A loop methionine, its flexible, sulfur-bearing side chain lying against the binder's leucines, is the most distinctive residue of this site. The target is a probable redox protein of the C_GCAxxG_C_C family from unclassified Oscillospiraceae, and the binder is a 117-residue nanobody. Every structure and every verdict on binding here is computed, not measured.

Target sequence: MDNDIVLNTKDLTTEQKGDFACSLRGQGCNCCQAVIMAFKDELGMSEQDIKRTGAAFGCGMATMEATCGALVGAGIALGLLKYEDKPIRGNSKQLITDFKEMSKATSCKDLKGIDTGVMLTPCEDCMKNAVKALAAQL

Starting nanobody: QVQLQESGGGLVQPGGSLRLSCAASGSSFIFLLMGWYRQAPGKQRELVAAITSGGVTYYADSVKGRFTISRDNAKNTVYLQMNSLKPEDTAVYYCTAIDEDGNKLYWGQGTQVTVSS

Modelled complex:
């Protein structure tokens, strides 16, 4: 596999963006960084700035109790793409609602099923769902 | 081909102690989560304790103050120190782990803990 190929994310379909995000997990990105990276060219952001922006949100902010990093990444990108000096509460609510319908929960702990011992949604599906939820609003 | 192998179960008197260990083989990565669940006859499986790769711990209310979970990331091993054991702690204890990427959950075969006079 040639990992040196430079992608313009504007040319990717929603499904391809999800697949691209998943491929970045093996390249040192956490789920938050990976989802933001799938929209890097829409955002006009460098890869380094994206990595810095998402660095703290992996693994439920290291506790697994916090919001899924993939959903956080989609929320960051949503704000950067949609905010025009007015609250975007409607967009935010739609994002988390769509993510939750697809992923069945929103916290890392619940998605990985710590309390029940049954994983609801693996990380690769969380990233794909976050990408879909964001792309539906663009 | 990740395999979880439990040890340390057995028969113990009320008030006694046991230390469970669970070693993972078939992987060189550090698991996102390692933990213990238990299932008593006729009951649903329940969380006992879990610990993240970063050392954040979770305990069931019924075991807080009596059980301590720890892990050795270099050995891919999780431990459960069980003190002040009660008959209601009697169960099969299962080791679990979630892979580094949060994509797969693994289960051990279980080890019996029996607390009885």

Residues are numbered sequentially along each chain, not by an antibody scheme. At the start, the binder's CDR1 and CDR2 loops gather around that methionine, target M64, and its neighbours C59, T63 and E65. The binder's framework residues Y37 and W107 meet the target around I114 and G117, while CDR3 reaches target R25 and the stretch from M119 to E124. Each mutant is made from the best design so far, called the template, and compared with it. All substitutions are in the binder.

L32M is predicted to weaken binding greatly. In the template, this CDR1 leucine rests against target C59 and M64. Methionine is also hydrophobic, but longer and unbranched, and may fit differently. The mutant cannot be placed reliably on the target, however, so there are no new contacts to explain the loss. L32 stays.

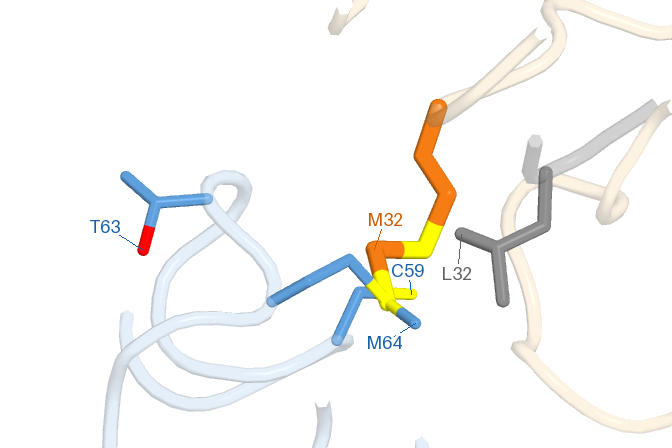
L32M beside target C59, T63 and M64, with the old side chain in gray, the new one in orange and target residues in blue. The close-ups each come from a single predicted structure, whose polar contacts are dashed; the description keeps to bonds found in a majority of the models.

When introduced into this binder, Y58R has essentially no effect on predicted binding. The CDR2 tyrosine hydrogen-bonds to the backbone of target T63 and lies against E65. Arginine instead forms salt bridges with target E65 and D115, but brings its positive charge close to target K109. The new attraction plausibly just offsets that repulsion and the lost tyrosine contacts. The template keeps Y58.

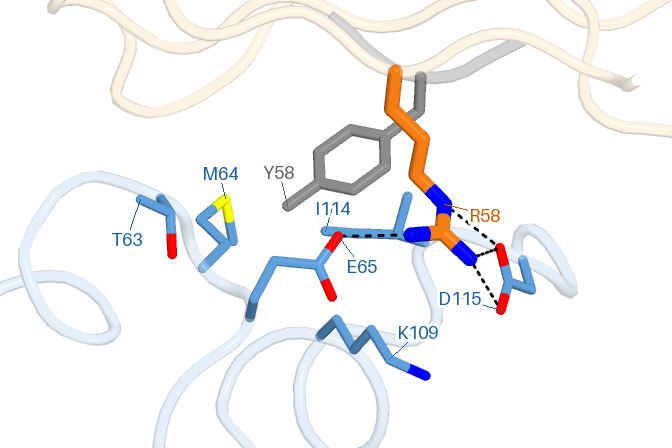
Y58R among target T63, E65, K109 and D115.

Our model estimates that L33F/D101R/N103R/L105G sharply diminishes binding. In the template, L33 of CDR1 touches target M64 and I114. In CDR3, D101 forms a salt bridge with target R25, N103 hydrogen-bonds to the target backbone at C123 and E124, and L105 only grazes the surface. Arginine at 101 would face a like charge, but the mutant has no dependable pose and the blame cannot be divided. It is set aside.

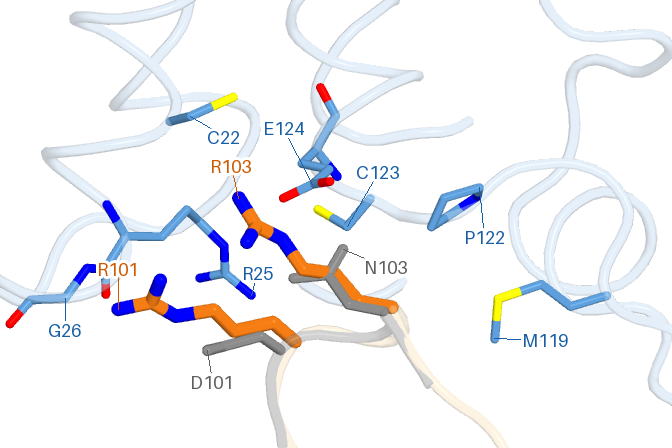
N103R and D101R, laid onto the template's pose, near target R25, P122, C123 and E124.

Grafting Y58N/K104I onto the template greatly loosens its predicted grip. Asparagine may be too short to reach target T63 and E65 as the tyrosine does, while K104I removes a charge from a CDR3 position that just brushes target M119. The model finds no convincing placement for the mutant, and either substitution could be responsible. Neither is kept.

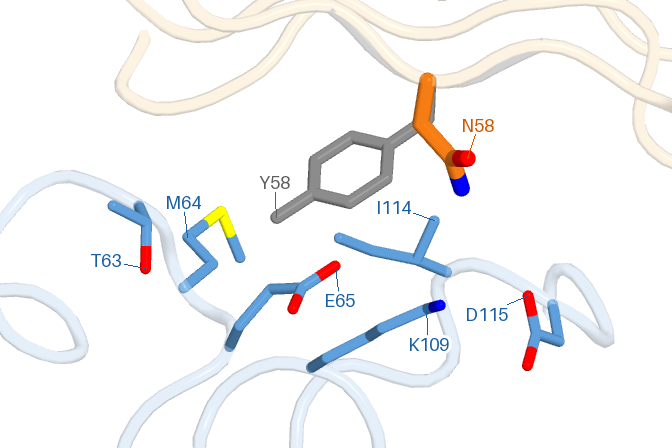
Y58N, overlaid on the template's pose, with target T63, E65, K109 and D115.

D101Y is predicted to improve binding. The CDR3 aspartate has a salt bridge and a backbone hydrogen bond to target R25, and tyrosine trades these for packing against the same residue. Arginine offers a flat guanidinium group and a hydrocarbon stem as well as a charge. A ring laid against it may therefore be worth more than an ion pair that competes with water. This mutant becomes the template.

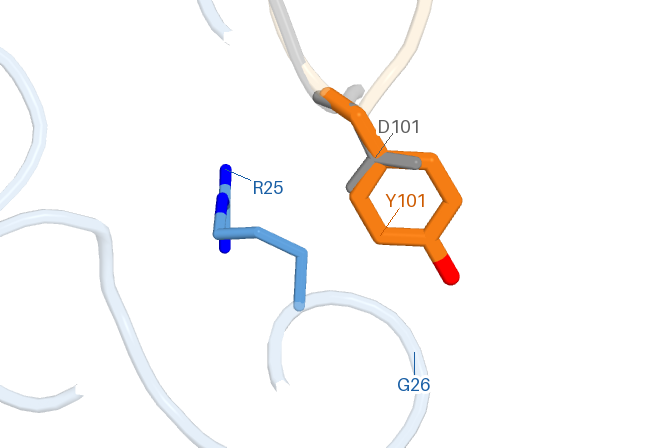
D101Y beside target R25 and G26.

When introduced into this binder, Y101F/L105Y improves modelled binding to the target. F101 keeps a ring against target R25 and regains the backbone hydrogen bond. Where L105 only skims target G117, V118 and M119, Y105 settles against them and hydrogen-bonds to the backbone of target K112 and G113. Elsewhere, binder L47 gains contact with target I114, and binder I98 leaves target M119. Position 105 shows the larger change in contacts, though this pair alone cannot assign the credit. Both substitutions enter the template.

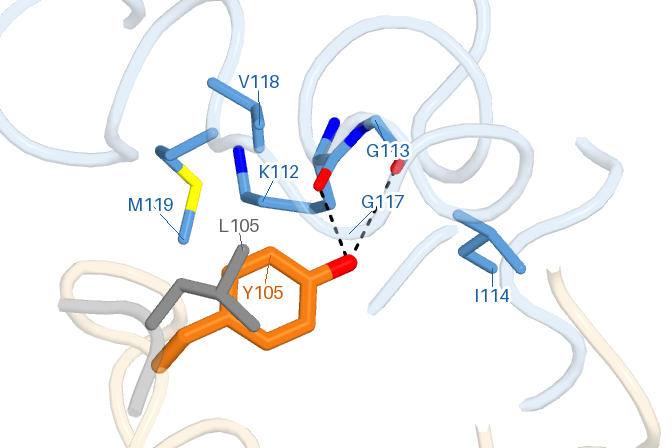
L105Y with target K112, G113, G117, V118 and M119.

Our model estimates that L33F/Y105R diminishes binding. F33 touches target M64 and I114, just as leucine does. R105 preserves the hydrogen bonds to the target backbone and the contact with G117, but no longer covers V118 and M119. Hydrogen bonding may thus be insufficient without the ring, although the bulkier F33 and packing shifts elsewhere could also contribute. The template is unchanged.

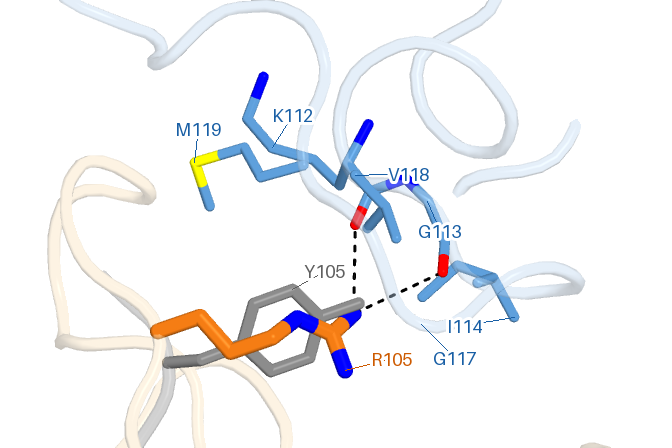
Y105R with target K112, G113, G117, V118 and M119.

Grafting L32M/F101I/N103D/Y105K onto the template is predicted to loosen its grip severely. The mutant, which has no trustworthy pose, removes the rings that lie on target R25 and on G117 to M119. It also puts a negative charge at a position facing target E124, and includes L32M, already damaging alone in the starting design. Any of these could matter, and none is carried forward.

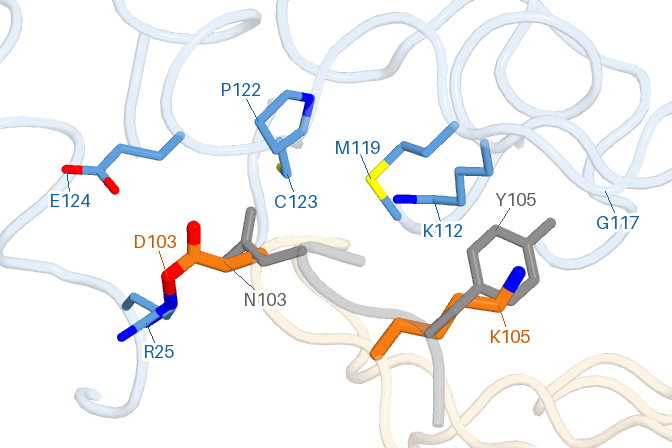
N103D and Y105K near target K112, M119, P122 and E124.

N103G weakens computed binding. The CDR3 asparagine sits against target P122 and hydrogen-bonds to the backbone of C123 and E124, whereas glycine makes only glancing contact with target M119 and P122. A new hydrogen bond from binder T52 to the backbone of target A62 evidently does not compensate. The short amide seems well suited to this piece of target main chain, and N103 stays.

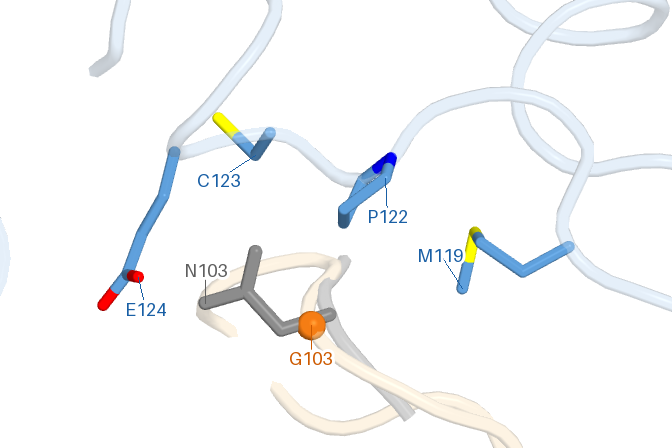
N103G beside target M119, P122, C123 and E124.

When introduced into this binder, Y105L severely impairs predicted binding. Returning to leucine removes the hydrogen bonds to the backbone of target K112 and G113 and leaves only a light touch on G117 and M119. Binder L47 and N103 also lose packing contacts. Because F101 is still present, this reversion isolates position 105 and suggests that the tyrosine drives the gain from Y101F/L105Y. Y105 is retained.

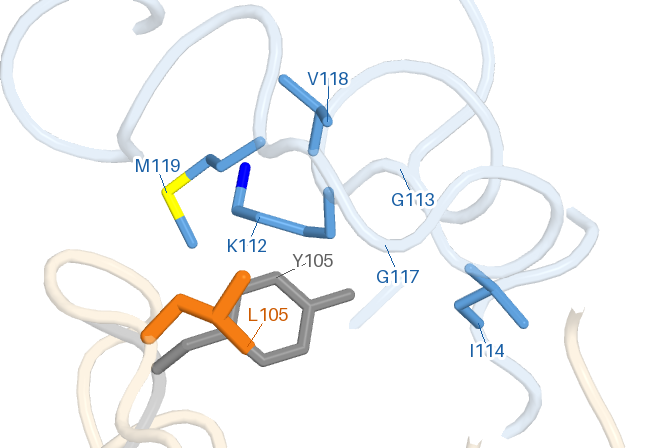
Y105L with target K112, G113, G117 and M119.

Our model estimates that L32P/F101Y/G102D/Y105M greatly diminishes binding. In the template, G102 of CDR3 pairs backbone to backbone with target C123, a close approach that a side chain might obstruct. Proline constrains CDR1 where it meets target C59 and M64, and methionine at 105 lacks both ring and hydroxyl. With no reliable pose, these remain possibilities, and the template stands.

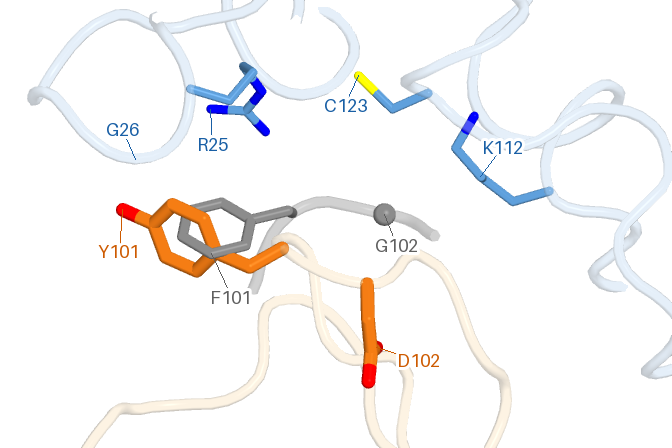
F101Y and G102D, laid onto the template's pose, near target R25, G26 and C123.

Grafting Y105F onto the template loosens its modelled grip. Phenylalanine still lies on target G117, V118 and M119, but without the hydroxyl it loses the hydrogen bonds to target K112 and G113. The penalty is smaller than for leucine, which suggests that the ring and the hydroxyl each contribute. The template keeps its tyrosine.

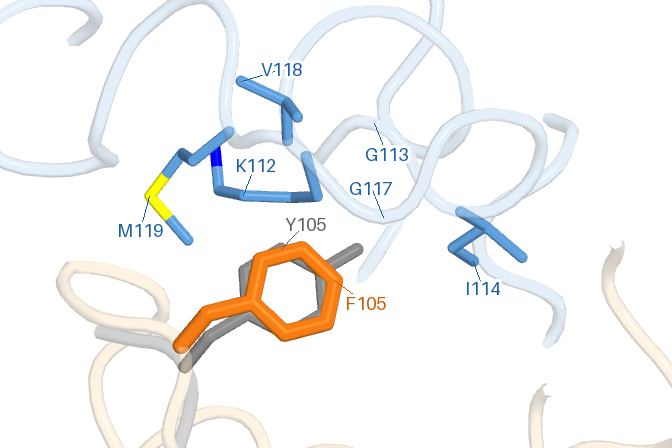
Y105F with target K112, G113, G117, V118 and M119.

G102M/Y105W is expected to weaken binding greatly. Methionine adds bulk where the binder's backbone meets target C123. Tryptophan is aromatic, but it is larger than tyrosine and has no hydroxyl to offer target K112 and G113. Crowding at either place is plausible, though the complex is too uncertain to show it. Both substitutions are dropped.

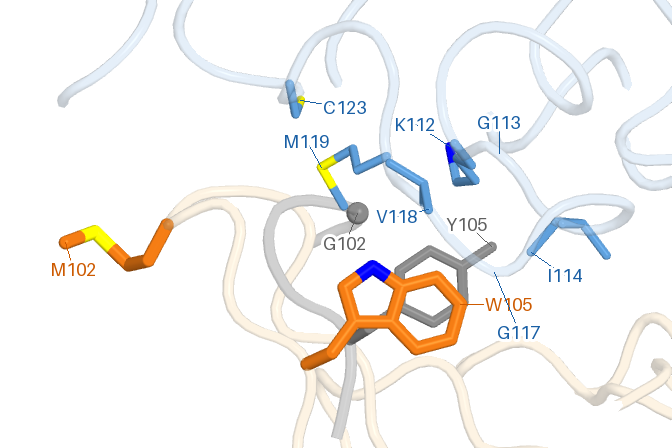
Y105W and G102M near target K112, G113, M119 and C123.

When introduced into this binder, F29G/F101N/N103S/Y105L strongly impairs computed binding. Position 29 in CDR1 has no lasting contact before or after. N101 only brushes target R25 and C123, although binder E100 picks up a backbone hydrogen bond to R25. S103 hydrogen-bonds to target E124 but gives up the asparagine's hold on P122 and C123, and L105 again hardly reaches the target. Y105L alone causes a large loss, so the cost of the others is unclear. The template is unchanged.

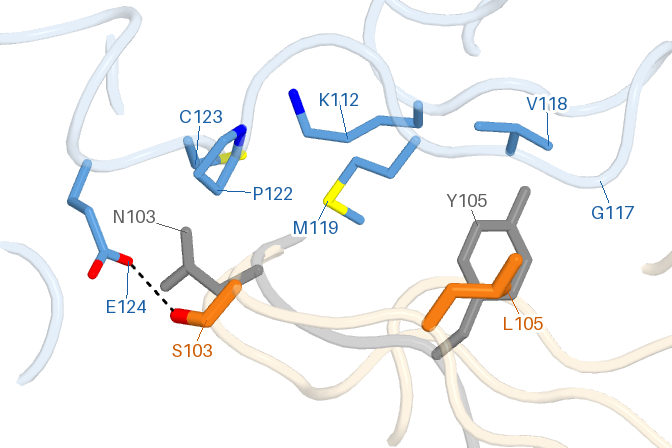
Y105L and N103S near target G117, M119, P122, C123 and E124.

Our model estimates that L32F/L33V/G102R/Y105V sharply diminishes binding. These substitutions reshape the leucines around target M64, put a long charged side chain on the residue that pairs with target C123, and replace Y105 with something much shorter. No credible pose emerges, so contacts cannot tell us which matters most. None is kept.

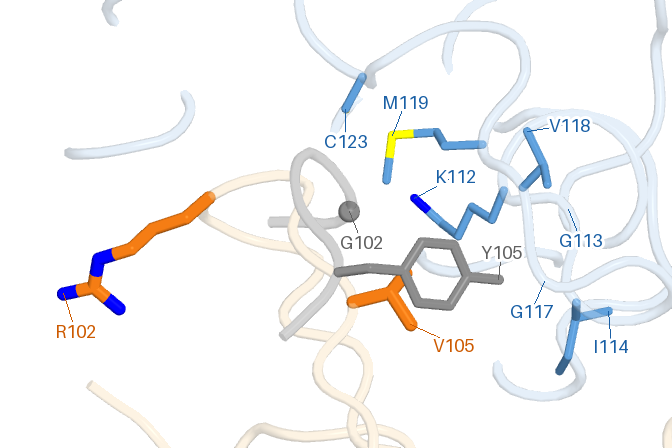
Y105V and G102R near target K112, G117, M119 and C123.

Grafting F31P/L32E/G54V/F101Y onto the template improves its predicted grip. P31 in CDR1, like the phenylalanine it replaces, makes no steady contact. E32 stays against target C59 but leaves M64. In CDR2, V54 reaches target A62, where glycine has no stable contact. Y101 keeps the packing and backbone hydrogen bond at target R25 and extends onto G26. Elsewhere, binder Y37 and I98 gain packing on target I114 and K112 respectively, binder T52 shifts from target M64 to T63, and binder Y105 loses its bond to target G113.

The added packing at 54 and 101 is a reasonable explanation, but no substitution is isolated. The contacts also do not explain why glutamate is tolerated at 32 here when methionine fares so badly in the starting design. All four substitutions enter the template.

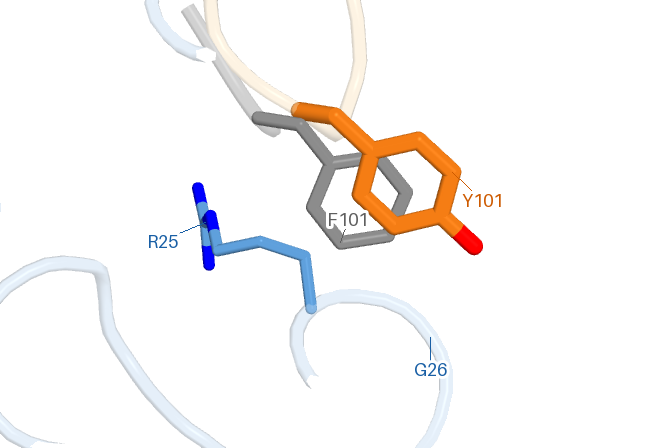
F101Y beside target R25 and G26.

V54L/I98V is predicted to weaken binding. In the template, V54 rests on target A62 and I98 of CDR3 on target K112, and both contacts fade to a light touch in the mutant. Leucine is larger than valine but branches farther out, so shape may matter at 54, while valine at 98 may simply fall short. Binder E32 gains a salt bridge with target K112 and contact with M64, but binder Y105 loses its packing on K112. The two substitutions cannot be judged separately, and neither is kept.

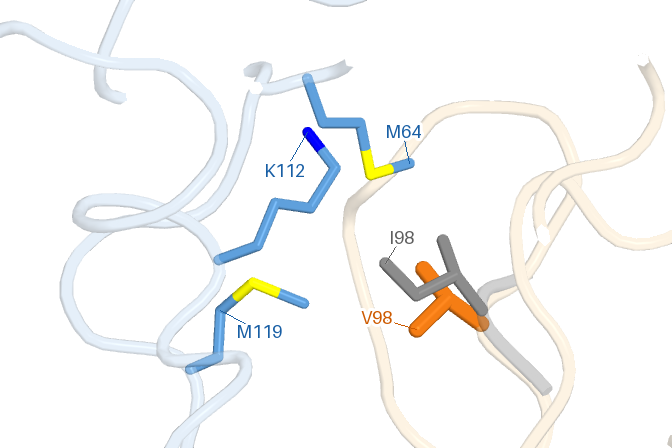
I98V among target M64, K112 and M119.

The best design overall is therefore the starting nanobody with F31P/L32E/G54V/D101Y/L105Y. It is predicted to bind far better than the start, and its interface is modelled with confidence.

Final sequence: QVQLQESGGGLVQPGGSLRLSCAASGSSFIPELMGWYRQAPGKQRELVAAITSVGVTYYADSVKGRFTISRDNAKNTVYLQMNSLKPEDTAVYYCTAIDEYGNKYYWGQGTQVTVSS

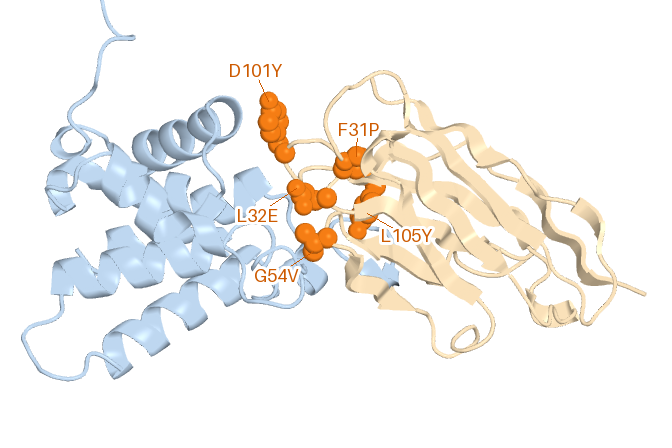
The whole final complex, with the target in pale blue, the binder in pale orange and the side chains that differ from the start as orange spheres.

Against this target, the predictions favor a CDR3 that combines aromatic packing with hydrogen bonds to the target's backbone. The clearest preference is for tyrosine at binder position 105, with its ring on target G117 and M119 and its hydroxyl reaching the backbone of K112. Position 101 favors a ring against target R25: tyrosine outperforms the oppositely charged aspartate, and phenylalanine also appears in an improved design. Asparagine at 103 holds the backbone of target C123 and E124. Glycine is the safest choice at 102, though its replacements come only alongside other substitutions.

Around this core, the favored design lays L33, T52, V54, V56 and Y58 along the target loop from A62 to E65, sets E32 against target C59 and I98 against target K112, and covers target I114 to G117 with framework Y37, L47 and W107. The support for these individual choices is thinner, and arginine does about as well as tyrosine at 58 in the starting design. The predictions argue against losing the ring or hydroxyl at 105, stripping the side chain from 103 or placing methionine at 32, and less firmly against adding a side chain at 102. They give no reason to trade close packing for a salt bridge.